A beta-strand surface is a hard thing to grip: its greasy side chains need covering, while the polar groups and exposed backbone between them need partners to replace water. That was the problem on U6 snRNA-associated Sm-like protein LSm1 from Hymenolepididae, approached here with a nanobody. Nothing was measured in a lab; all structures and effects came from computational prediction.

Target: MLSLGDVDPSLTNFPGSASLINDLGKRMLVKLRGHKCYIGYLRSIDQFGTILLSETCERIFVGEKYSDVRQGLIVIKGENIALIGEMVSSLQY

Starting nanobody: QVQLQESGGGLVQAGGSLRLSCAASGSTGSIIYFGWYRQAPGKEREQVAGILSGSTTDYADSVKGRFTISRDNDTVYLQMNSLKPEDTAVYYCAAVTANPGSAGSSSDYWGQGTQVTVSS

In silico complex, binder last:
Amino acid sequence: MLSLGDVDPSLTNFPGSASLINDLGKRMLVKLRGHKCYIGYLRSIDQFGTILLSETCERIFVGEKYSDVRQGLIVIKGENIALIGEMVSSLQY
Amino acid sequence: QVQLQESGGGLVQAGGSLRLSCAASGSTGSIIYFGWYRQAPGKEREQVAGILSGSTTDYADSVKGRFTISRDNDTVYLQMNSLKPEDTAVYYCAAVTANPGSAGSSSDYWGQGTQVTVSS
């Protein structure tokens, strides 16, 4: 169960293209306002916060479990991003 | 549905130039990203260059200053200058469409590839 509740609305004015430049090449988790969740490598970000992910999977939650569905290249408009952060694989016991 | 066709590959000597083209056809109005990718034998496919939203360009470090991506409507180009033997690979064009509406979904499409061979 995802217990995080609603995503902070302050992300709707995402100034984040400058802050995300340091994350280029990293594996990122991106949660959309429609509750879809993507995991992929951040390859590009434009001035409006639109991002390109590569080798992307959609993570679909069913109860406490999830399944990953390969998507390939995915473009996500910044207005649809609720949460974005780096995946750190060494912390995934 | 989008179909991509690459052209312009071939054999060239080190230091030479090639210009790759990728023509998109079909339902092309929603393409928001074009990219060039390459794969050498025994290696994983890697991004070479991309153009997002018609204006934001990105390049692999290994090609910066030598390669230039550009887009003219439904055709994307890769100008490759100062070619090195290490650039030998099959080059693939990719496109990503953004579907309309609030779903935020997109689809990717790939060409068949064009061979670039750089001899020393």

Numbering is sequential along each chain, not by antibody convention. Edits always refer to the binder, and each mutant was compared with the template, meaning the best design up to that point.

The first mutant combined p.Thr56Tyr in CDR2, where threonine rested against target Asp46, with p.Gly104Tyr in CDR3, where glycine grazed target Val75 and Asn80. The pair was predicted to be neutral and was not kept. Tyr56 added a hydrogen bond to target Gln47, and Tyr104 reached target Leu32 and Lys36. Binder Glu44, however, came near target Glu55, and that repulsion may have offset the gains.

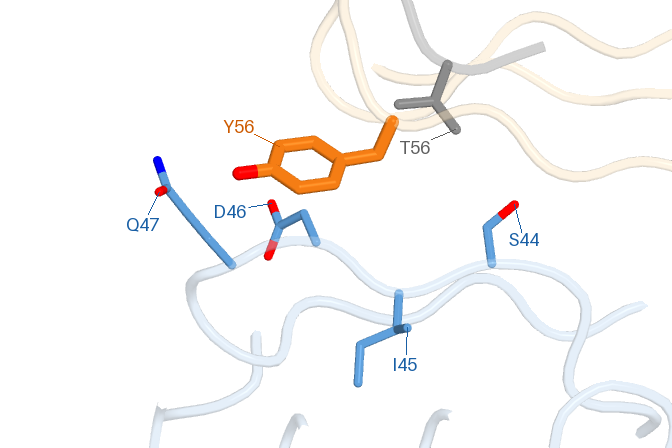
Edit p.Thr56Tyr beside target Asp46 and Gln47, with the old side chain gray, the new one orange and target residues blue. Each close-up shows one of several predicted models, with close polar atoms joined by dashes; the discussion ignores those that don't recur across predictions.

Next, p.Ser53Thr, p.Asp58Asn and p.Asp108Ala changed residues that hydrogen-bonded to target Asp46, Ser44 and the Leu73 backbone, respectively. Together they were predicted to weaken binding. Thr53 kept its bond, but Asn58 and Ala108 lost theirs, which probably explained the decline.

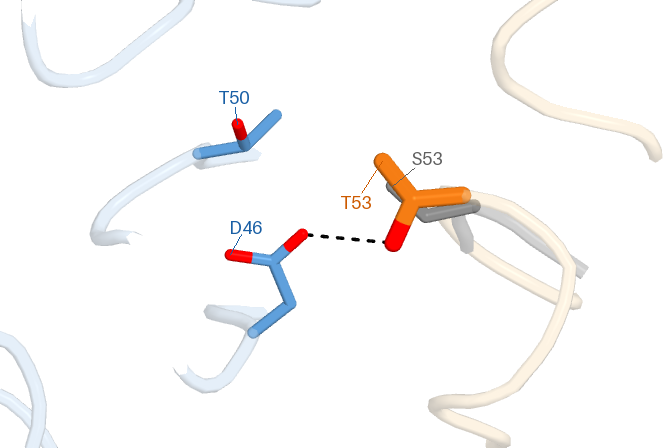
Edit p.Ser53Thr with target Asp46 and Thr50.

In CDR3, p.Val96Ile enlarged a residue lying on target Leu73 and Val75, while p.Gly104Lys replaced the glycine near target Asn80. This mutant was a far poorer predicted binder, with no reliable bound arrangement. Isoleucine may have crowded the hydrophobic patch, or lysine may have been repelled by target Lys36.

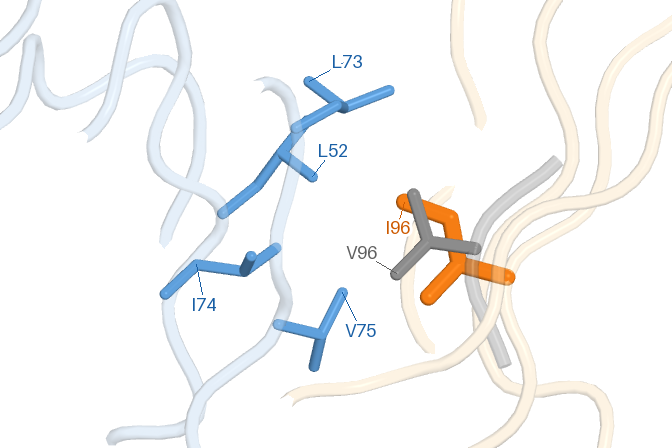
Edit p.Val96Ile among target Leu52, Leu73, Ile74 and Val75.

Then came p.Ile32Leu, at a CDR1 contact with target Val75; p.Gly54Ser, which had no steady partner; and p.Gly104Ala and p.Ser105Ile, at positions skimming target Asn80 and Lys36, respectively. The set was predicted to strengthen binding and became the template. Binder Leu32 stayed on Val75 and Ser54 stayed free, while Ala104 settled against Asn80 and Ile105 against Lys36. Lysine's long hydrocarbon stem can suit an aliphatic neighbor, so firmer CDR3 packing was a plausible cause.

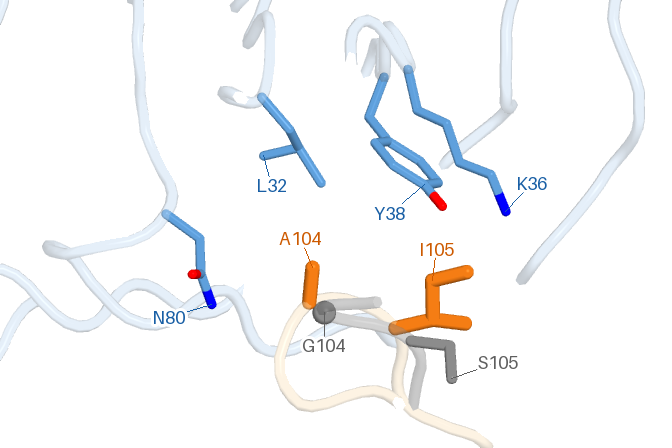
Edits p.Gly104Ala and p.Ser105Ile with target Leu32, Lys36, Tyr38 and Asn80.

With p.Tyr33Leu and p.Ala94Leu, a CDR1 ring covering target Leu52 was removed and a CDR3 residue brushing target Leu73 was enlarged. The combination was predicted to be strongly deleterious, and the complex could not be modelled confidently. Lost aromatic coverage or crowding at 94 could have been responsible.

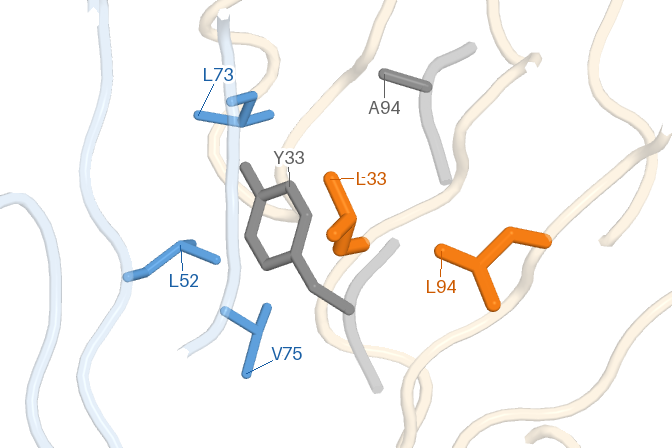
Edits p.Tyr33Leu and p.Ala94Leu near target Leu52, Leu73 and Val75.

In CDR2, p.Leu52Ala shortened a side chain spanning target Ser44, Ile45, Thr50, Ile51 and Val75, and p.Ser53Gln replaced a hydrogen-bond partner of target Asp46. These edits were expected to hurt badly. No dependable pose emerged, perhaps because alanine could not fill the space that leucine had occupied.

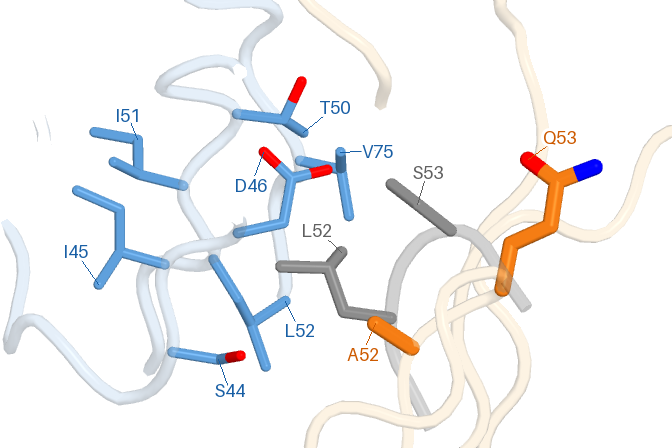
Edits p.Leu52Ala and p.Ser53Gln with target Ser44, Ile45, Asp46, Thr50 and Val75.

Another mutant paired p.Asp58Thr, at the hydrogen bond to target Ser44, with p.Ala103Pro, where the backbone bonded to target Asn80. It was a better predicted binder, and both edits joined the template. Thr58 preserved its bond, whereas Pro103 only skimmed Asn80. The contacts did not explain the gain, though proline may have stiffened CDR3.

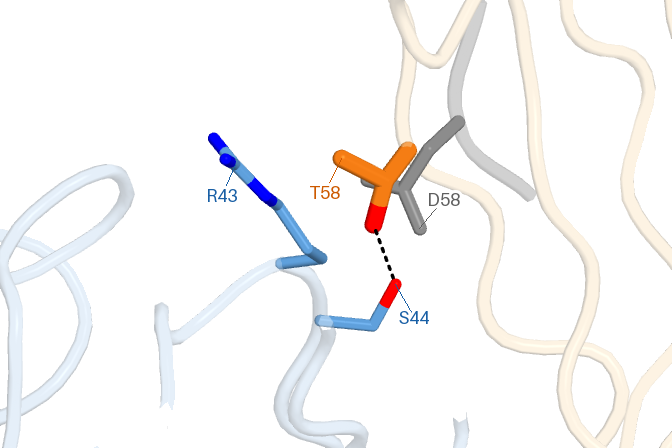
Edit p.Asp58Thr beside target Arg43 and Ser44.

CDR3 then received p.Val96Phe, p.Ala104Asn, p.Ser106Tyr and p.Asp108His. Val96 and Asp108 had engaged target Leu73, Ser106 had lain loosely along target residues 73 to 75, and Ala104 had grazed target Leu32 and Tyr38. Binding was predicted to weaken sharply, with no trustworthy pose. So many rings may have overloaded a closely fitted strand.

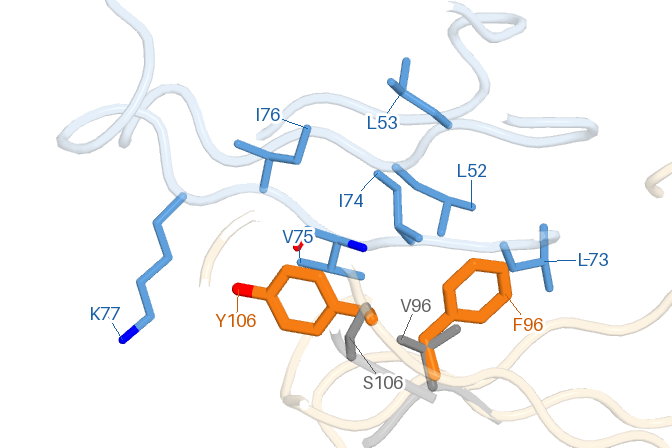
Edits p.Val96Phe and p.Ser106Tyr, laid onto the template's pose, near target Leu52, Leu73, Ile74 and Val75.

The edit p.Thr56Lys altered a contact with target Asp46 and Gln47. It came with p.Pro103Val and p.Ser106Met, at light contacts with target Asn80 and Val75, and p.Asp108Val, at the bond to the target Leu73 backbone. This set was predicted to be highly deleterious and yielded no convincing complex. Valine's side chain cannot hydrogen-bond, making position 108 one suspect.

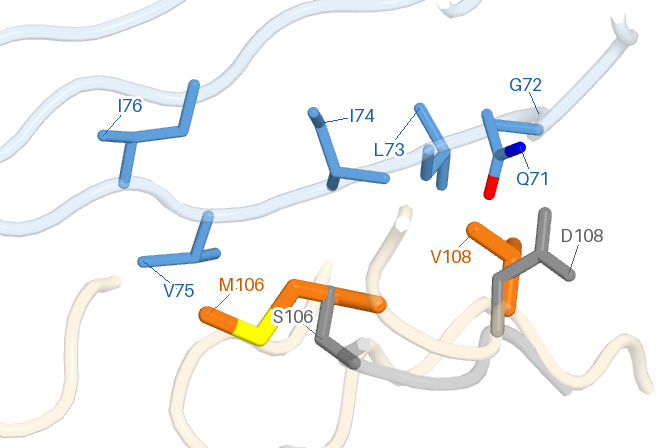
Edits p.Ser106Met and p.Asp108Val, laid onto the template's pose, along target Gln71 to Ile76.

Next, p.Thr58Asn replaced the partner of target Ser44, while p.Thr57Pro, p.Ala98Glu and p.Ser102Asp changed residues without steady contacts. The mutant was expected to hurt binding. Glu98 and Asp102 formed salt bridges with target Lys77 and Lys36, but Asn58 again lost the Ser44 bond and binder Thr56 left target Asp46. The new charge pairs apparently could not compensate for a disturbed CDR2.

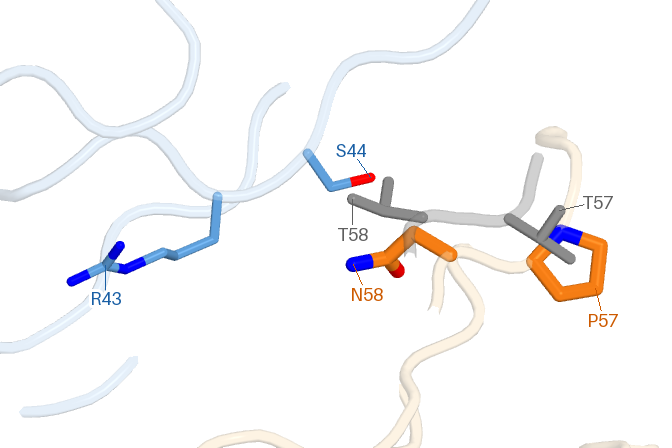
Edits p.Thr58Asn and p.Thr57Pro near target Arg43 and Ser44.

The pairing of p.Leu52His and p.Ala104Gly changed the leucine against target Ser44, Ile45 and Asp46 and the alanine near target Leu32 and Tyr38. It gave a much poorer predicted binder. His52 hydrogen-bonded to Ser44 but lost Ile45, and Gly104 made little contact. A polar ring was probably a poor substitute for leucine, although glycine may also have loosened CDR3.

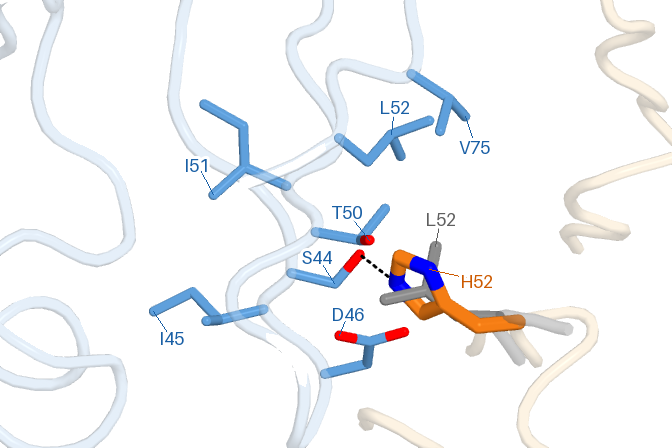
Edit p.Leu52His with target Ser44, Ile45, Asp46 and Thr50.

In another set, p.Tyr33His changed the ring on target Leu52, p.Thr56Lys the contact with target Asp46 and Gln47, and p.Pro103Gln and p.Ser106Gly the glancing contacts with target Asn80 and Val75. Weaker binding was predicted. His33 retained its partner and Gln103 made a backbone bond to Asn80, but Lys56 lost the Gln47 bond without forming a salt bridge to Asp46. Gly106 lost contact and binder Leu52 left target Ile45, so several small losses may have accumulated.

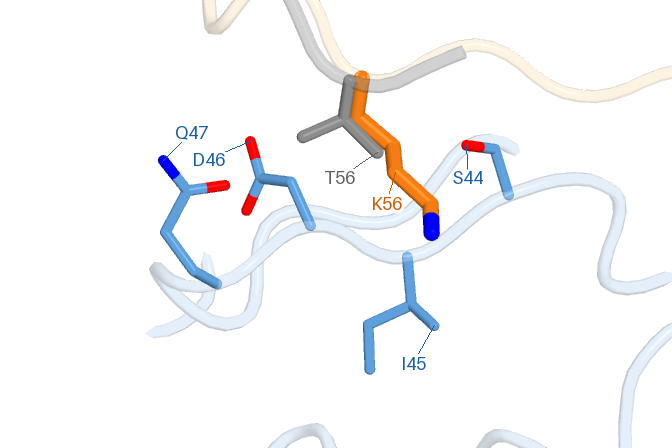
Edit p.Thr56Lys beside target Ile45, Asp46 and Gln47.

The edits p.Thr58Val, p.Val96Thr and p.Ala104Ile affected, in turn, the bond to target Ser44, the packing on target Leu73 and Val75, and a faint contact with target Leu32 and Tyr38. They were expected to hurt greatly, and no pose was credible. The swaps at 58 and 96 preserved shape but reversed polarity, plausibly mismatching both sites.

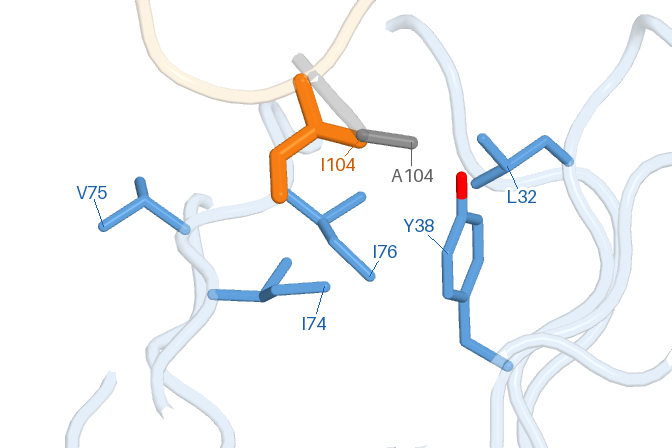
Edit p.Ala104Ile near target Leu32, Tyr38 and Ile74.

A further CDR3 mutant carried p.Thr97Ile, at a position without steady contact; p.Ala104Glu, near target Leu32 and Tyr38; and p.Asp108Glu, at the bond to the target Leu73 backbone. It was predicted to be beneficial and became the template. Glu108 kept that bond, leaned on target Gly72 and formed a salt bridge with target Arg70, while binder Val96 gained target Ile74. Since Ile97 and Glu104 contributed little contact, the longer reach at 108 was the likeliest explanation, though it was not tested alone.

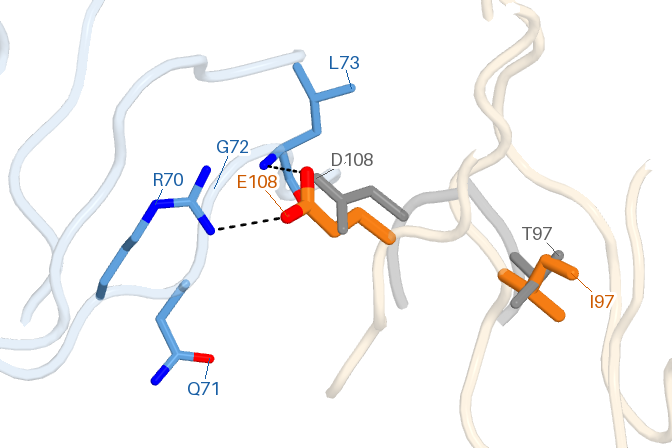
Edit p.Asp108Glu, made alongside p.Thr97Ile, with target Arg70, Gly72 and Leu73.

Both p.Ala94Phe and p.Val96Ile added bulk, the former at the fringe of target Leu73 and the latter over target residues 73 to 75. The result was a far poorer predicted binder that could not be placed reliably. As with earlier enlargements here, lack of room was a reasonable guess.

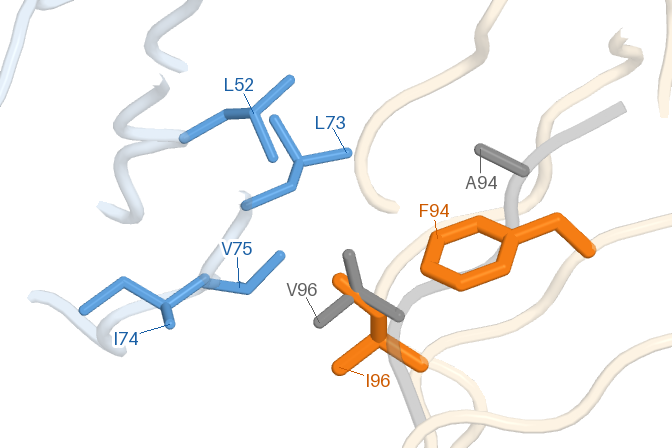
Edits p.Val96Ile and p.Ala94Phe near target Leu52, Leu73, Ile74 and Val75.

Then p.Leu32Ile reverted the contact with target Val75, p.Ser53Tyr changed a residue by now without a steady partner, and p.Ile105Thr altered the contact with target Lys36. The trio was predicted to be deleterious. Ile32 still met Val75 and Tyr53 found no partner, but Thr105 merely brushed Lys36 and binder Val96 lost target Ile74. Reduced CDR3 packing probably outweighed a regained bond between binder Thr58 and target Ser44.

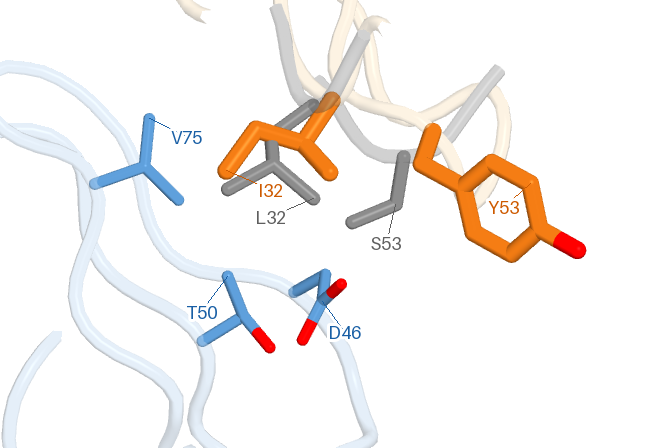
Edits p.Leu32Ile and p.Ser53Tyr with target Asp46, Thr50 and Val75.

The best design was therefore the template that introduced Glu108, a far better predicted binder than the start, with a confidently modelled interface. It carried p.Ile32Leu, p.Gly54Ser, p.Asp58Thr, p.Thr97Ile, p.Ala103Pro, p.Gly104Glu, p.Ser105Ile and p.Asp108Glu.

Final nanobody: QVQLQESGGGLVQAGGSLRLSCAASGSTGSILYFGWYRQAPGKEREQVAGILSSSTTTYADSVKGRFTISRDNDTVYLQMNSLKPEDTAVYYCAAVIANPGSPEISSEYWGQGTQVTVSS

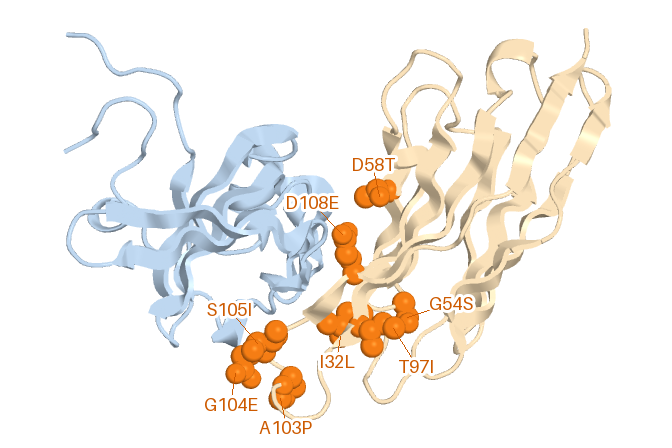
The final complex, with the target pale blue, the binder pale orange and side chains differing from the start as orange spheres.

The predictions favored closely fitted hydrophobic coverage of target Leu52, Leu73, Ile74 and Val75, supplied by binder Leu32, Tyr33 and Val96 together with framework Tyr37 and Trp110. Against target Ser44 and Asp46, they favored leucine at binder position 52, flanked by threonines at 56 and 58. In CDR3, they favored an aliphatic side chain at 105 against target Lys36, a serine at 106 bonding to the target Val75 backbone, and a glutamate at 108 reaching both target Arg70 and the Leu73 backbone.

Because edits always came in groups, the warnings remained inferences. The predictions argued against enlarging binder position 94, replacing Val96 or the binder's Leu52, putting asparagine or valine at 58, removing the acid at 108, and trading established contacts for peripheral salt bridges.